# Side-chain replacements in a minibinder against gas vesicle protein K

The target is gas vesicle protein K from a Chloroflexota bacterium. Its site is a largely helical surface of nonpolar side chains bordered by charged residues and loops.

Target sequence: MTTSDATKIELELREEIARLRSLLPERIDLAPEDIERGLAGLVLTLVEFLRQVLERQAIRRMEGDTLTDEEVERVGVALMRLEQKIGEIAEQFGLDHDDIQLRIAAAS

Starting binder, with 82 residues and three helices: MNAKDIRSLVKFFYTLVRKNIKDPEVRKRFLRKIGDFFQELIELISEIAEVFPGDPDVKVLLRFFRFFKRNFEELVEEEEEE

Folding the sequences together gives this model.
């Protein structure tokens, strides 16, 4: 059982969660029409961070050359669909997908 | 990440939602949208997990989303009892 990579991802998750908690009370928009957008933005920031972690791990695994061409294609399509779904939900709440990525960069 | 950390994060987020969205019907609608989003994410991440069976990194992520969703639904269900 290899616990090294899993331990590193768990540490990254813990750090990101702590960072989000430190930002959330000060960054919540109190305007009524913006409240849902602000709360959704916090969720999407966490989810986009996790998507980037997943993408990084998937790329590492594909570079290890243990997958068939079809498996590489399936992973690529699934990652693309995940990014697209995040963008769709962001649009439903009036957020731009690029705005979510800027939030993650600033929080790093 | 252990279950205690995830439950704490879910409770923190839920507390913010209750604090900032006072209308129960608006709040229920918002929480449902978030829950549906998490279900769709779990399905997509599960598809990736099928390519990497037994991958501990993907398992950690999938476990996180499943446990988050379960705890989130429990808190939403408690609100509906109010």

All structures and binding effects are computed, not measured, and may be mistaken. Each round applies script-chosen replacements to the current lead, which is initially the starting binder and changes only when a variant is favored. Replaced residues belong to the binder, and the partners they contact belong to the target.

## Round 1: L16V

L16 in helix 1 rests against target L24. The calculation is indifferent to valine, so leucine stays. V16 meets target L39 instead, apparently trading one nonpolar contact for another.

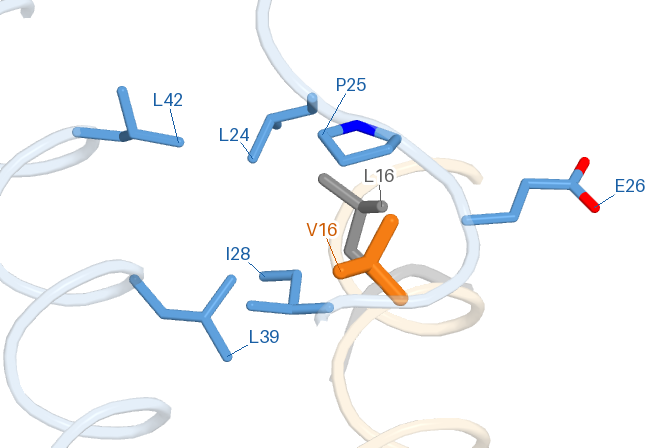
L16V near target L24 and L39, with the old side chain gray, the new one orange and target residues blue. Dashes in these pictures mark polar contacts in a single prediction; the text goes by what most predictions agree on, which may be fewer bonds.

## Round 2: V51H, D55Q, D57N

V51 in helix 2 contacts target L67, E71, R74 and V75, while loop residue D55 and helix 3 residue D57 form salt bridges with target R61. The set is strongly disfavored by the calculation. No reliable binding geometry emerges; neutralizing both aspartates may contribute, as may the more polar histidine.

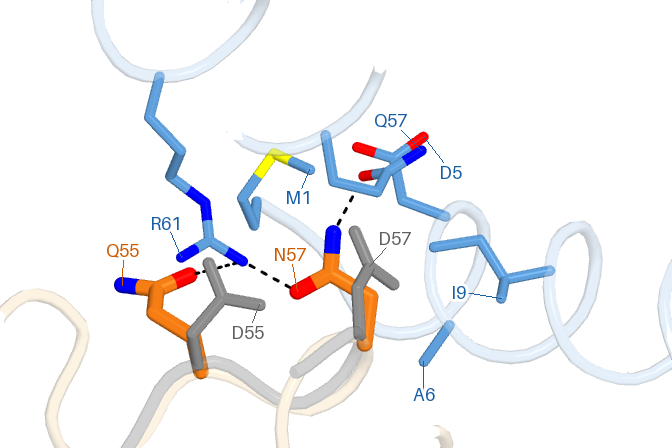
D57N and D55Q near target D5, Q57 and R61.

## Round 3: I48T, F52Y, P56F

I48 in helix 2 contacts target L54, A78 and L79, and loop residue F52 sits among A58, R61, L67 and V75. P56 in helix 3 only grazes the target. The calculation heavily disfavors the combination. The complex cannot be modelled with confidence, possibly because hydroxyl groups enter mostly nonpolar surroundings.

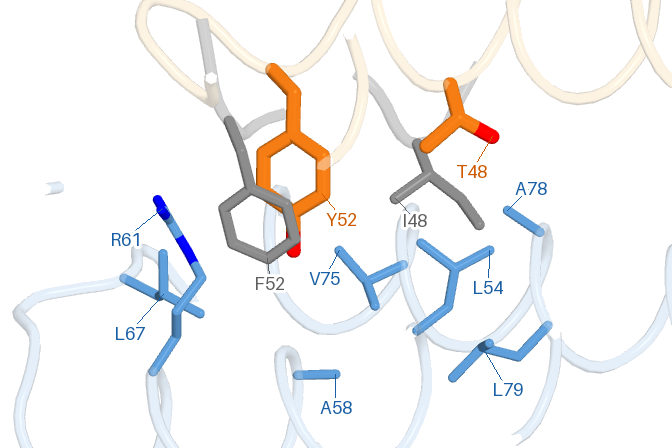
F52Y and I48T near target L54, A58, V75 and L79.

## Round 4: L44Y

L44 in helix 2 lies against target R81 and L82. Tyrosine is favored by the calculation and enters the current lead. It keeps both partners and adds target K85. A side chain with a polar tip probably suits this charged border better than leucine does.

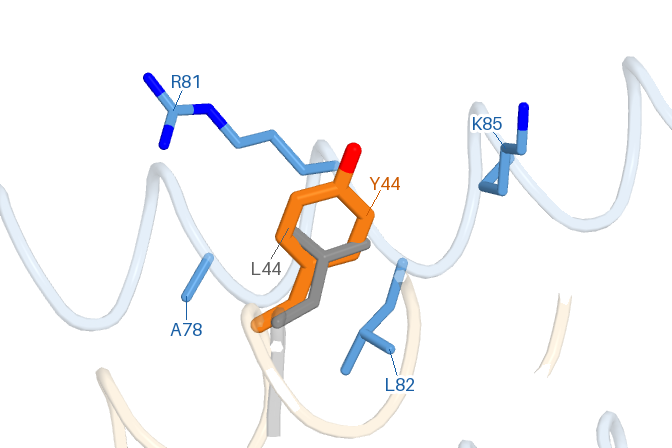
L44Y beside target R81, L82 and K85.

## Round 5: F13M, E47D, D57R

F13 in helix 1 contacts target L39 and V43, E47 in helix 2 pairs with target R74, and D57 hydrogen-bonds to the backbone of target A6. This variant is disfavored by a wide margin. Its placement is uncertain, though repulsion between the new arginine and target R61 is one possible cause.

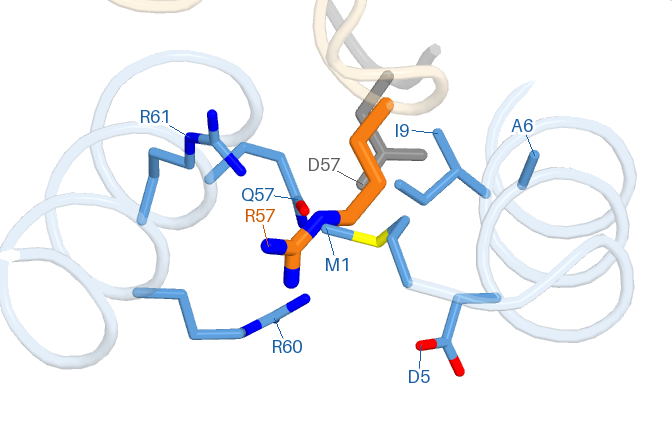
D57R near target A6, R60 and R61.

## Round 6: D5E

Binder D5 in helix 1 forms a salt bridge with target R14. The calculation shows no real preference, and aspartate stays. Glutamate keeps the bridge, suggesting that either length of acidic side chain serves.

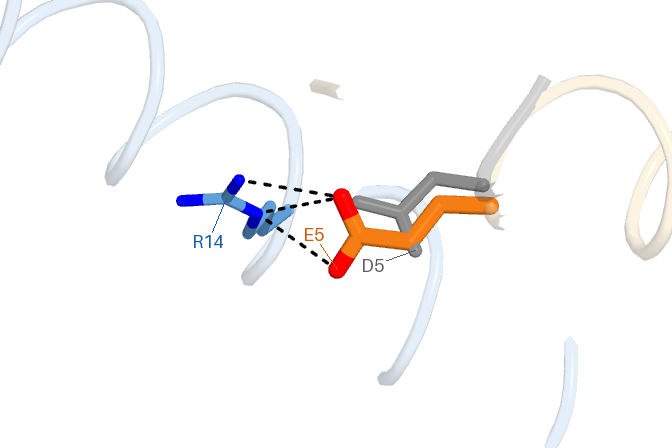
D5E beside target R14.

## Round 7: L16V, L41K, F52W

L16 touches target L24, L41 in helix 2 contacts target V47 and L82, and F52 occupies the pocket by target A58 and V75. Together the replacements are sharply disfavored. No dependable arrangement results. A buried lysine or an oversized tryptophan could each be responsible.

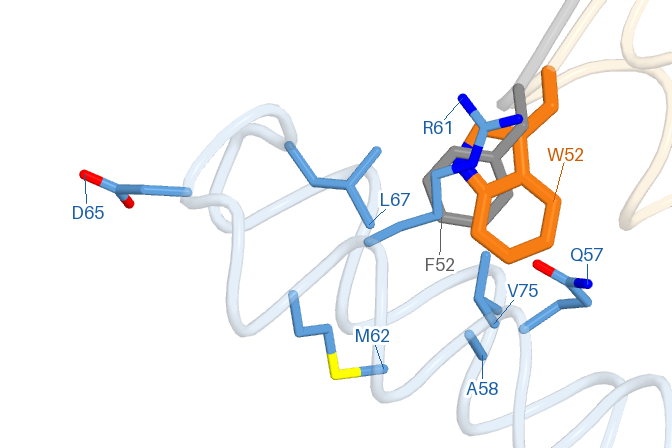
F52W among target A58, R61, L67 and V75.

## Round 8: F12K, K33I, F64L

F12 in helix 1 contacts target R21 and L24; K33 in helix 2 meets target F93; F64 in helix 3 touches target L13, L46 and L50. The calculation favors the set, and all three carry forward.

K12 keeps both partners and hydrogen-bonds to the R21 backbone despite their like charges. I33 offers F93 a nonpolar neighbor, while L64 retains only L13. The new bond or the isoleucine may explain the gain, but neither is tested alone.

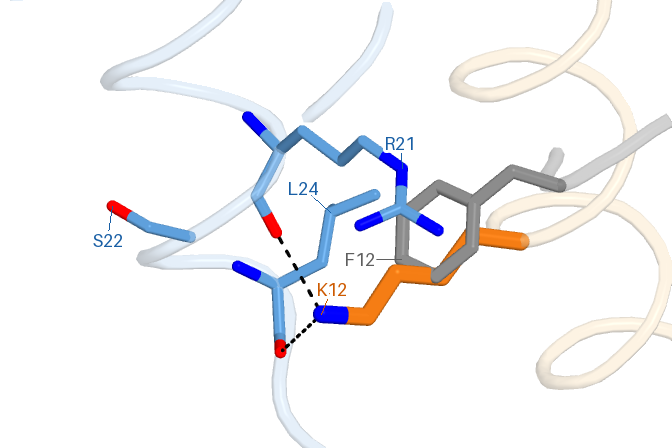
F12K beside target R21 and L24.

## Round 9: L9E, F37L, L64Y

L9 in helix 1 contacts target R21 and L24, and L64 touches target L13. F37 in helix 2 spans target L44, V47, K85, I86 and I89. The trio is strongly disfavored by the calculation. E9 gains a salt bridge with R21 and Y64 reaches target E10, but L37 holds only I89. Lost nonpolar packing plausibly outweighs the additions.

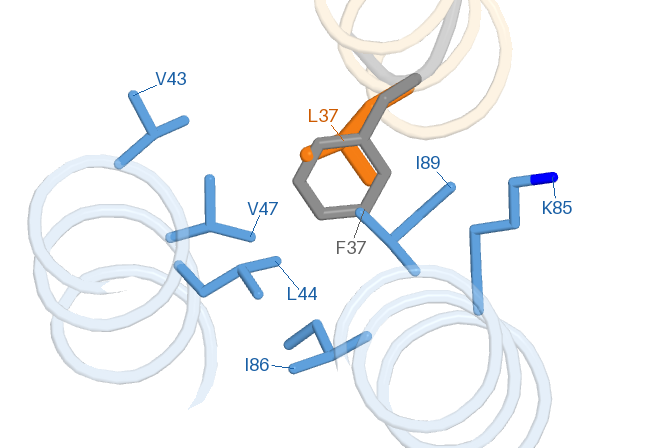
F37L among target L44, V47, I86 and I89.

## Round 10: L61T

L61 in helix 3 contacts target L13, V53 and L54. The calculation disfavors threonine. It merely brushes L54, and is probably too short to cover this nonpolar patch.

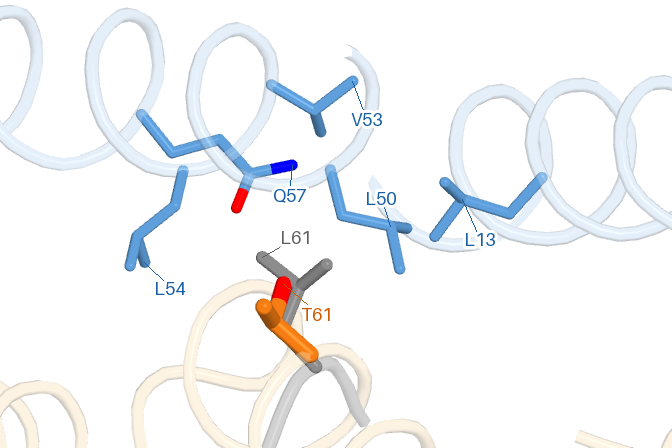
L61T near target L13, V53 and L54.

## Round 11: L16V

In the current lead, L16 contacts target L24, P25 and E26. Valine is favored by the calculation and is adopted. V16 lies against target L24 and I28, and binder D5 regains a salt bridge with target R14 lost in round 8. The same replacement is neutral in round 1, so its value seems to depend on intervening changes, perhaps nearby K12.

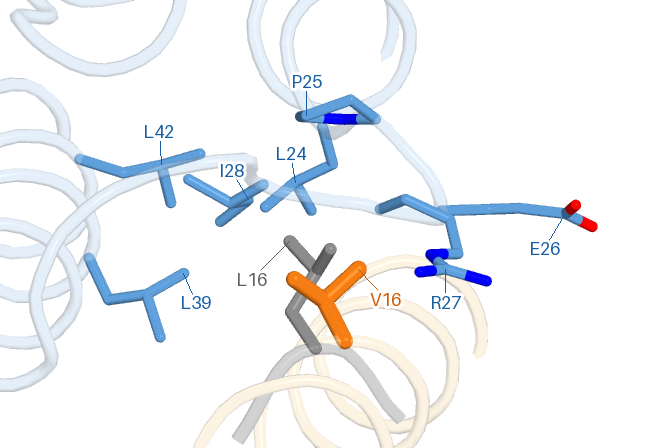
L16V near target L24, P25, E26 and I28.

## Round 12: N20E, I33V, L61A

N20 in helix 1 hydrogen-bonds to the backbone of target E26 and I28. I33 contacts target F93, and L61 meets target V53 and L54. The group is disfavored. V33 keeps F93, but E20 loses both hydrogen bonds and A61 loses V53; either loss could matter.

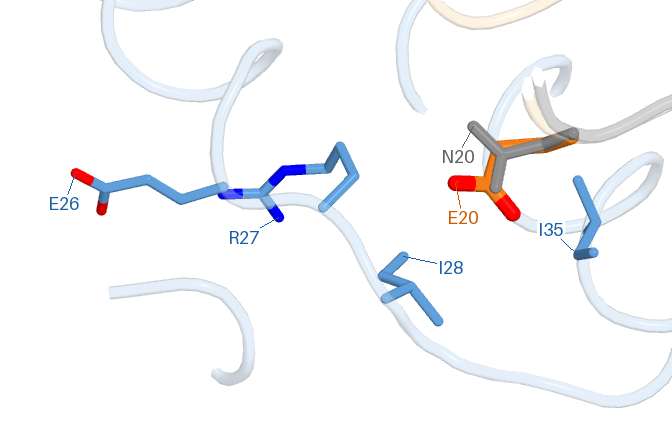
N20E beside target E26, I28 and I35.

## Round 13: F52L

F52 is surrounded by target A58, R61, L67 and V75. Leucine is disfavored by the calculation. It no longer reaches V75, suggesting that the phenyl ring fills this pocket better.

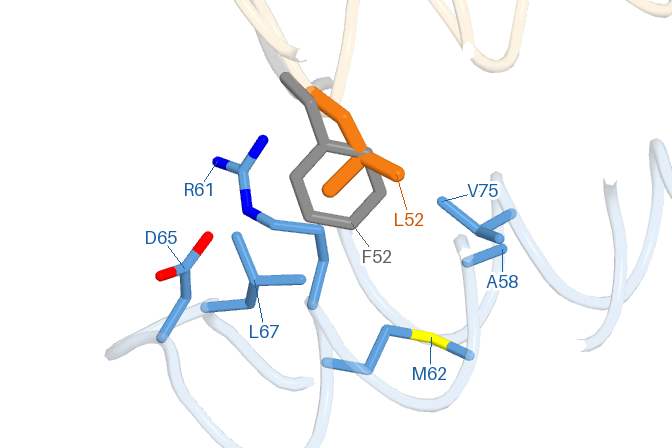
F52L among target A58, R61, L67 and V75.

## Round 14: V26R

V26 in helix 2 makes only glancing contact with target E36. Arginine is neither favored nor disfavored, and valine remains. R26 touches target P32 and forms a salt bridge with E36, which may be too exposed to water to add much.

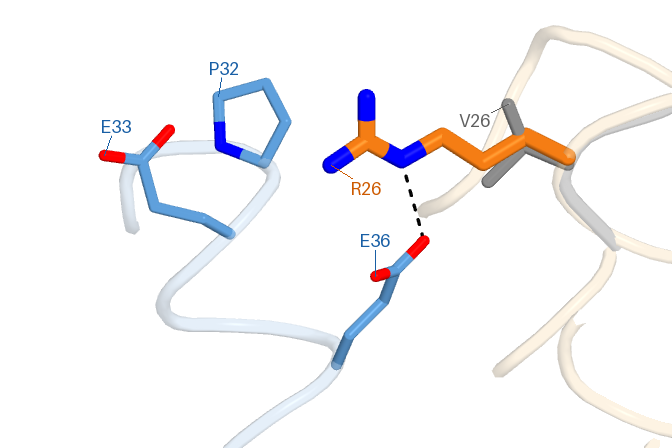
V26R near target P32 and E36.

## Round 15: F37H, F38H, L64F

F37 contacts target V43, L44, V47, K85, I86 and I89, neighboring F38 meets V47, and L64 touches target L13. The calculation strongly disfavors this variant. H37 hydrogen-bonds to target K85 and Q92 but sheds most nonpolar partners, and H38 has no lasting contact. Broader packing by the restored F64 apparently cannot offset a more polar interface center.

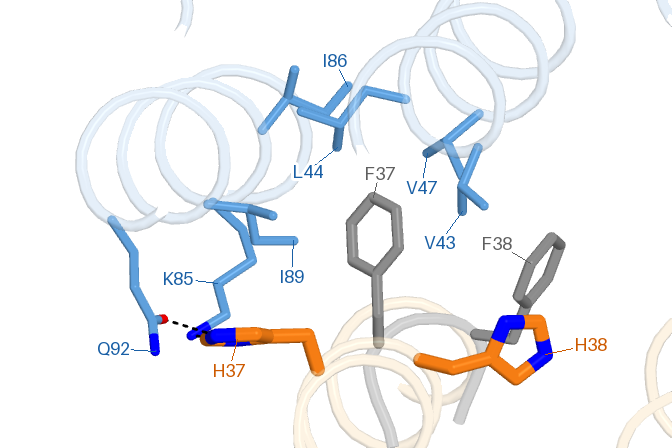
F37H and F38H near target V47, K85, I89 and Q92.

## Round 16: M1S

Binder M1, at the chain's start, scarcely reaches target E10. The calculation rates serine about equally, and methionine stays. S1 only skims target R14, consistent with a peripheral position.

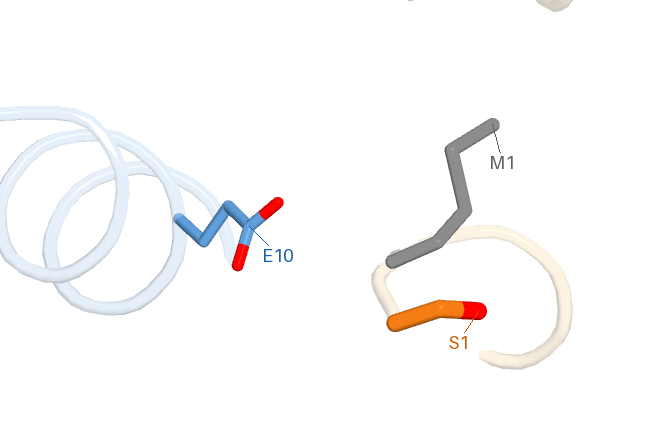
M1S near target E10.

## Round 17: V26K

V26 again starts in marginal contact with target E36. Lysine leaves predicted binding essentially unchanged and is not kept. It too hardly engages E36, so positive charge here seems to offer little.

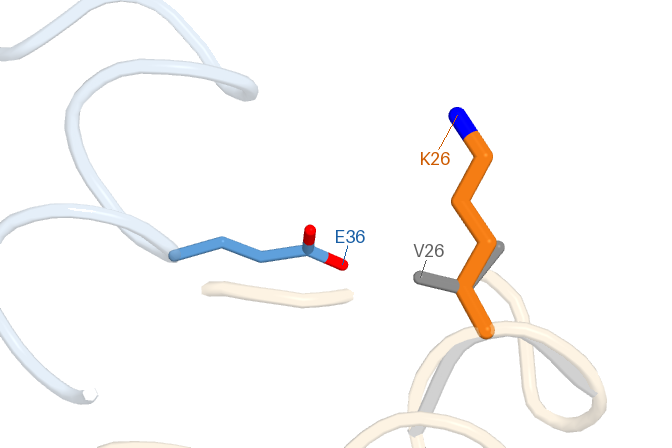
V26K near target E36.

## Round 18: F68Y

F68 in helix 3 rests on target L46 and L50. Tyrosine is heavily disfavored by the calculation. Y68 keeps L46 but loses L50. Placing a hydroxyl among leucines may be costly, though the contact changes alone do not explain so large an effect.

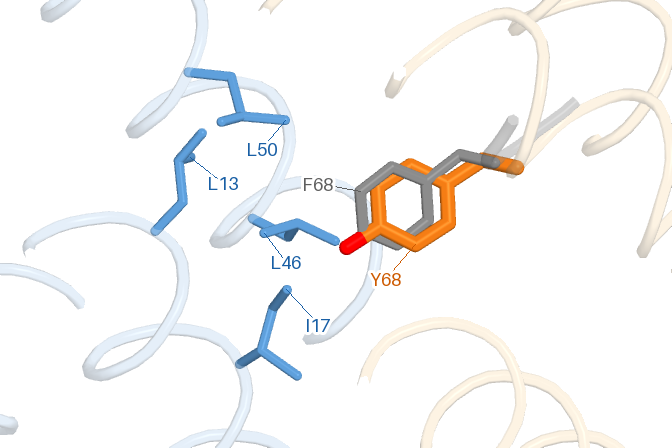
F68Y near target L46 and L50.

## Round 19: Y44Q

Y44 now contacts target R81 and L82. The calculation finds little to choose between the two residues, and tyrosine stays. Glutamine retains both partners, suggesting that an aromatic ring is unnecessary here.

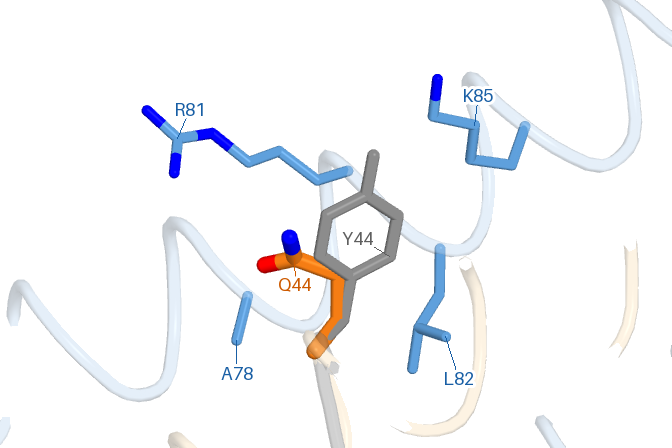
Y44Q beside target R81, L82 and K85.

## The design with F12K, L16V, K33I, L44Y and F64L

The best design is the lead established in round 11. The calculation strongly favors it over the starting binder, and its interface is predicted with confidence.

Final sequence: MNAKDIRSLVKKFYTVVRKNIKDPEVRKRFLRIIGDFFQELIEYISEIAEVFPGDPDVKVLLRLFRFFKRNFEELVEEEEEE

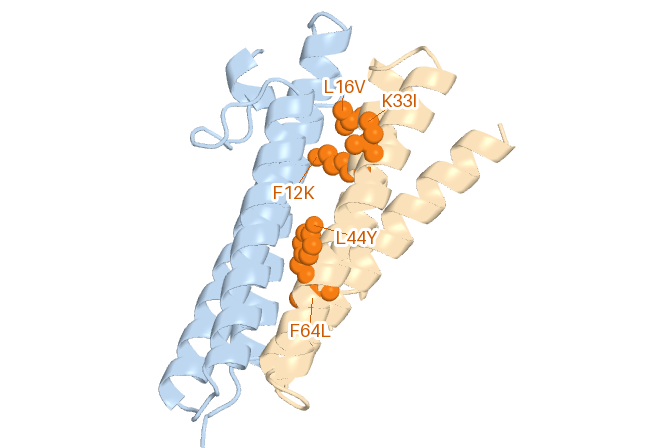
The final complex, with the target pale blue, the binder pale orange and side chains that differ from the start as orange spheres.

## What the predictions favor

The predictions favor a broad nonpolar binder face. In the model, F13, F30, F37, F38 and L41 cover the target helix from L39 to V47, while I48 and V51 extend the packing toward target L54 and V75. Single replacements give the clearest preferences: phenylalanine at binder position 68 against target L46 and L50, phenylalanine at 52 reaching target V75, and leucine at 61 against target V53 and L54.

Around this face, the favored design places valine at 16 against target L24 and I28, with K12 and N20 hydrogen-bonding to the target backbone. Position 44 accepts tyrosine or glutamine, both polar at the tip. Acidic residues at 55 and 57, near target R61, appear worth keeping, although that evidence comes from combined replacements, as it does for positions 12, 20 and 37.

The predictions argue against shrinking the main nonpolar anchors or giving them polar groups, even where new hydrogen bonds form. Peripheral changes at binder positions 1, 5 and 26, including an added salt bridge, bring no clear gain in predicted binding.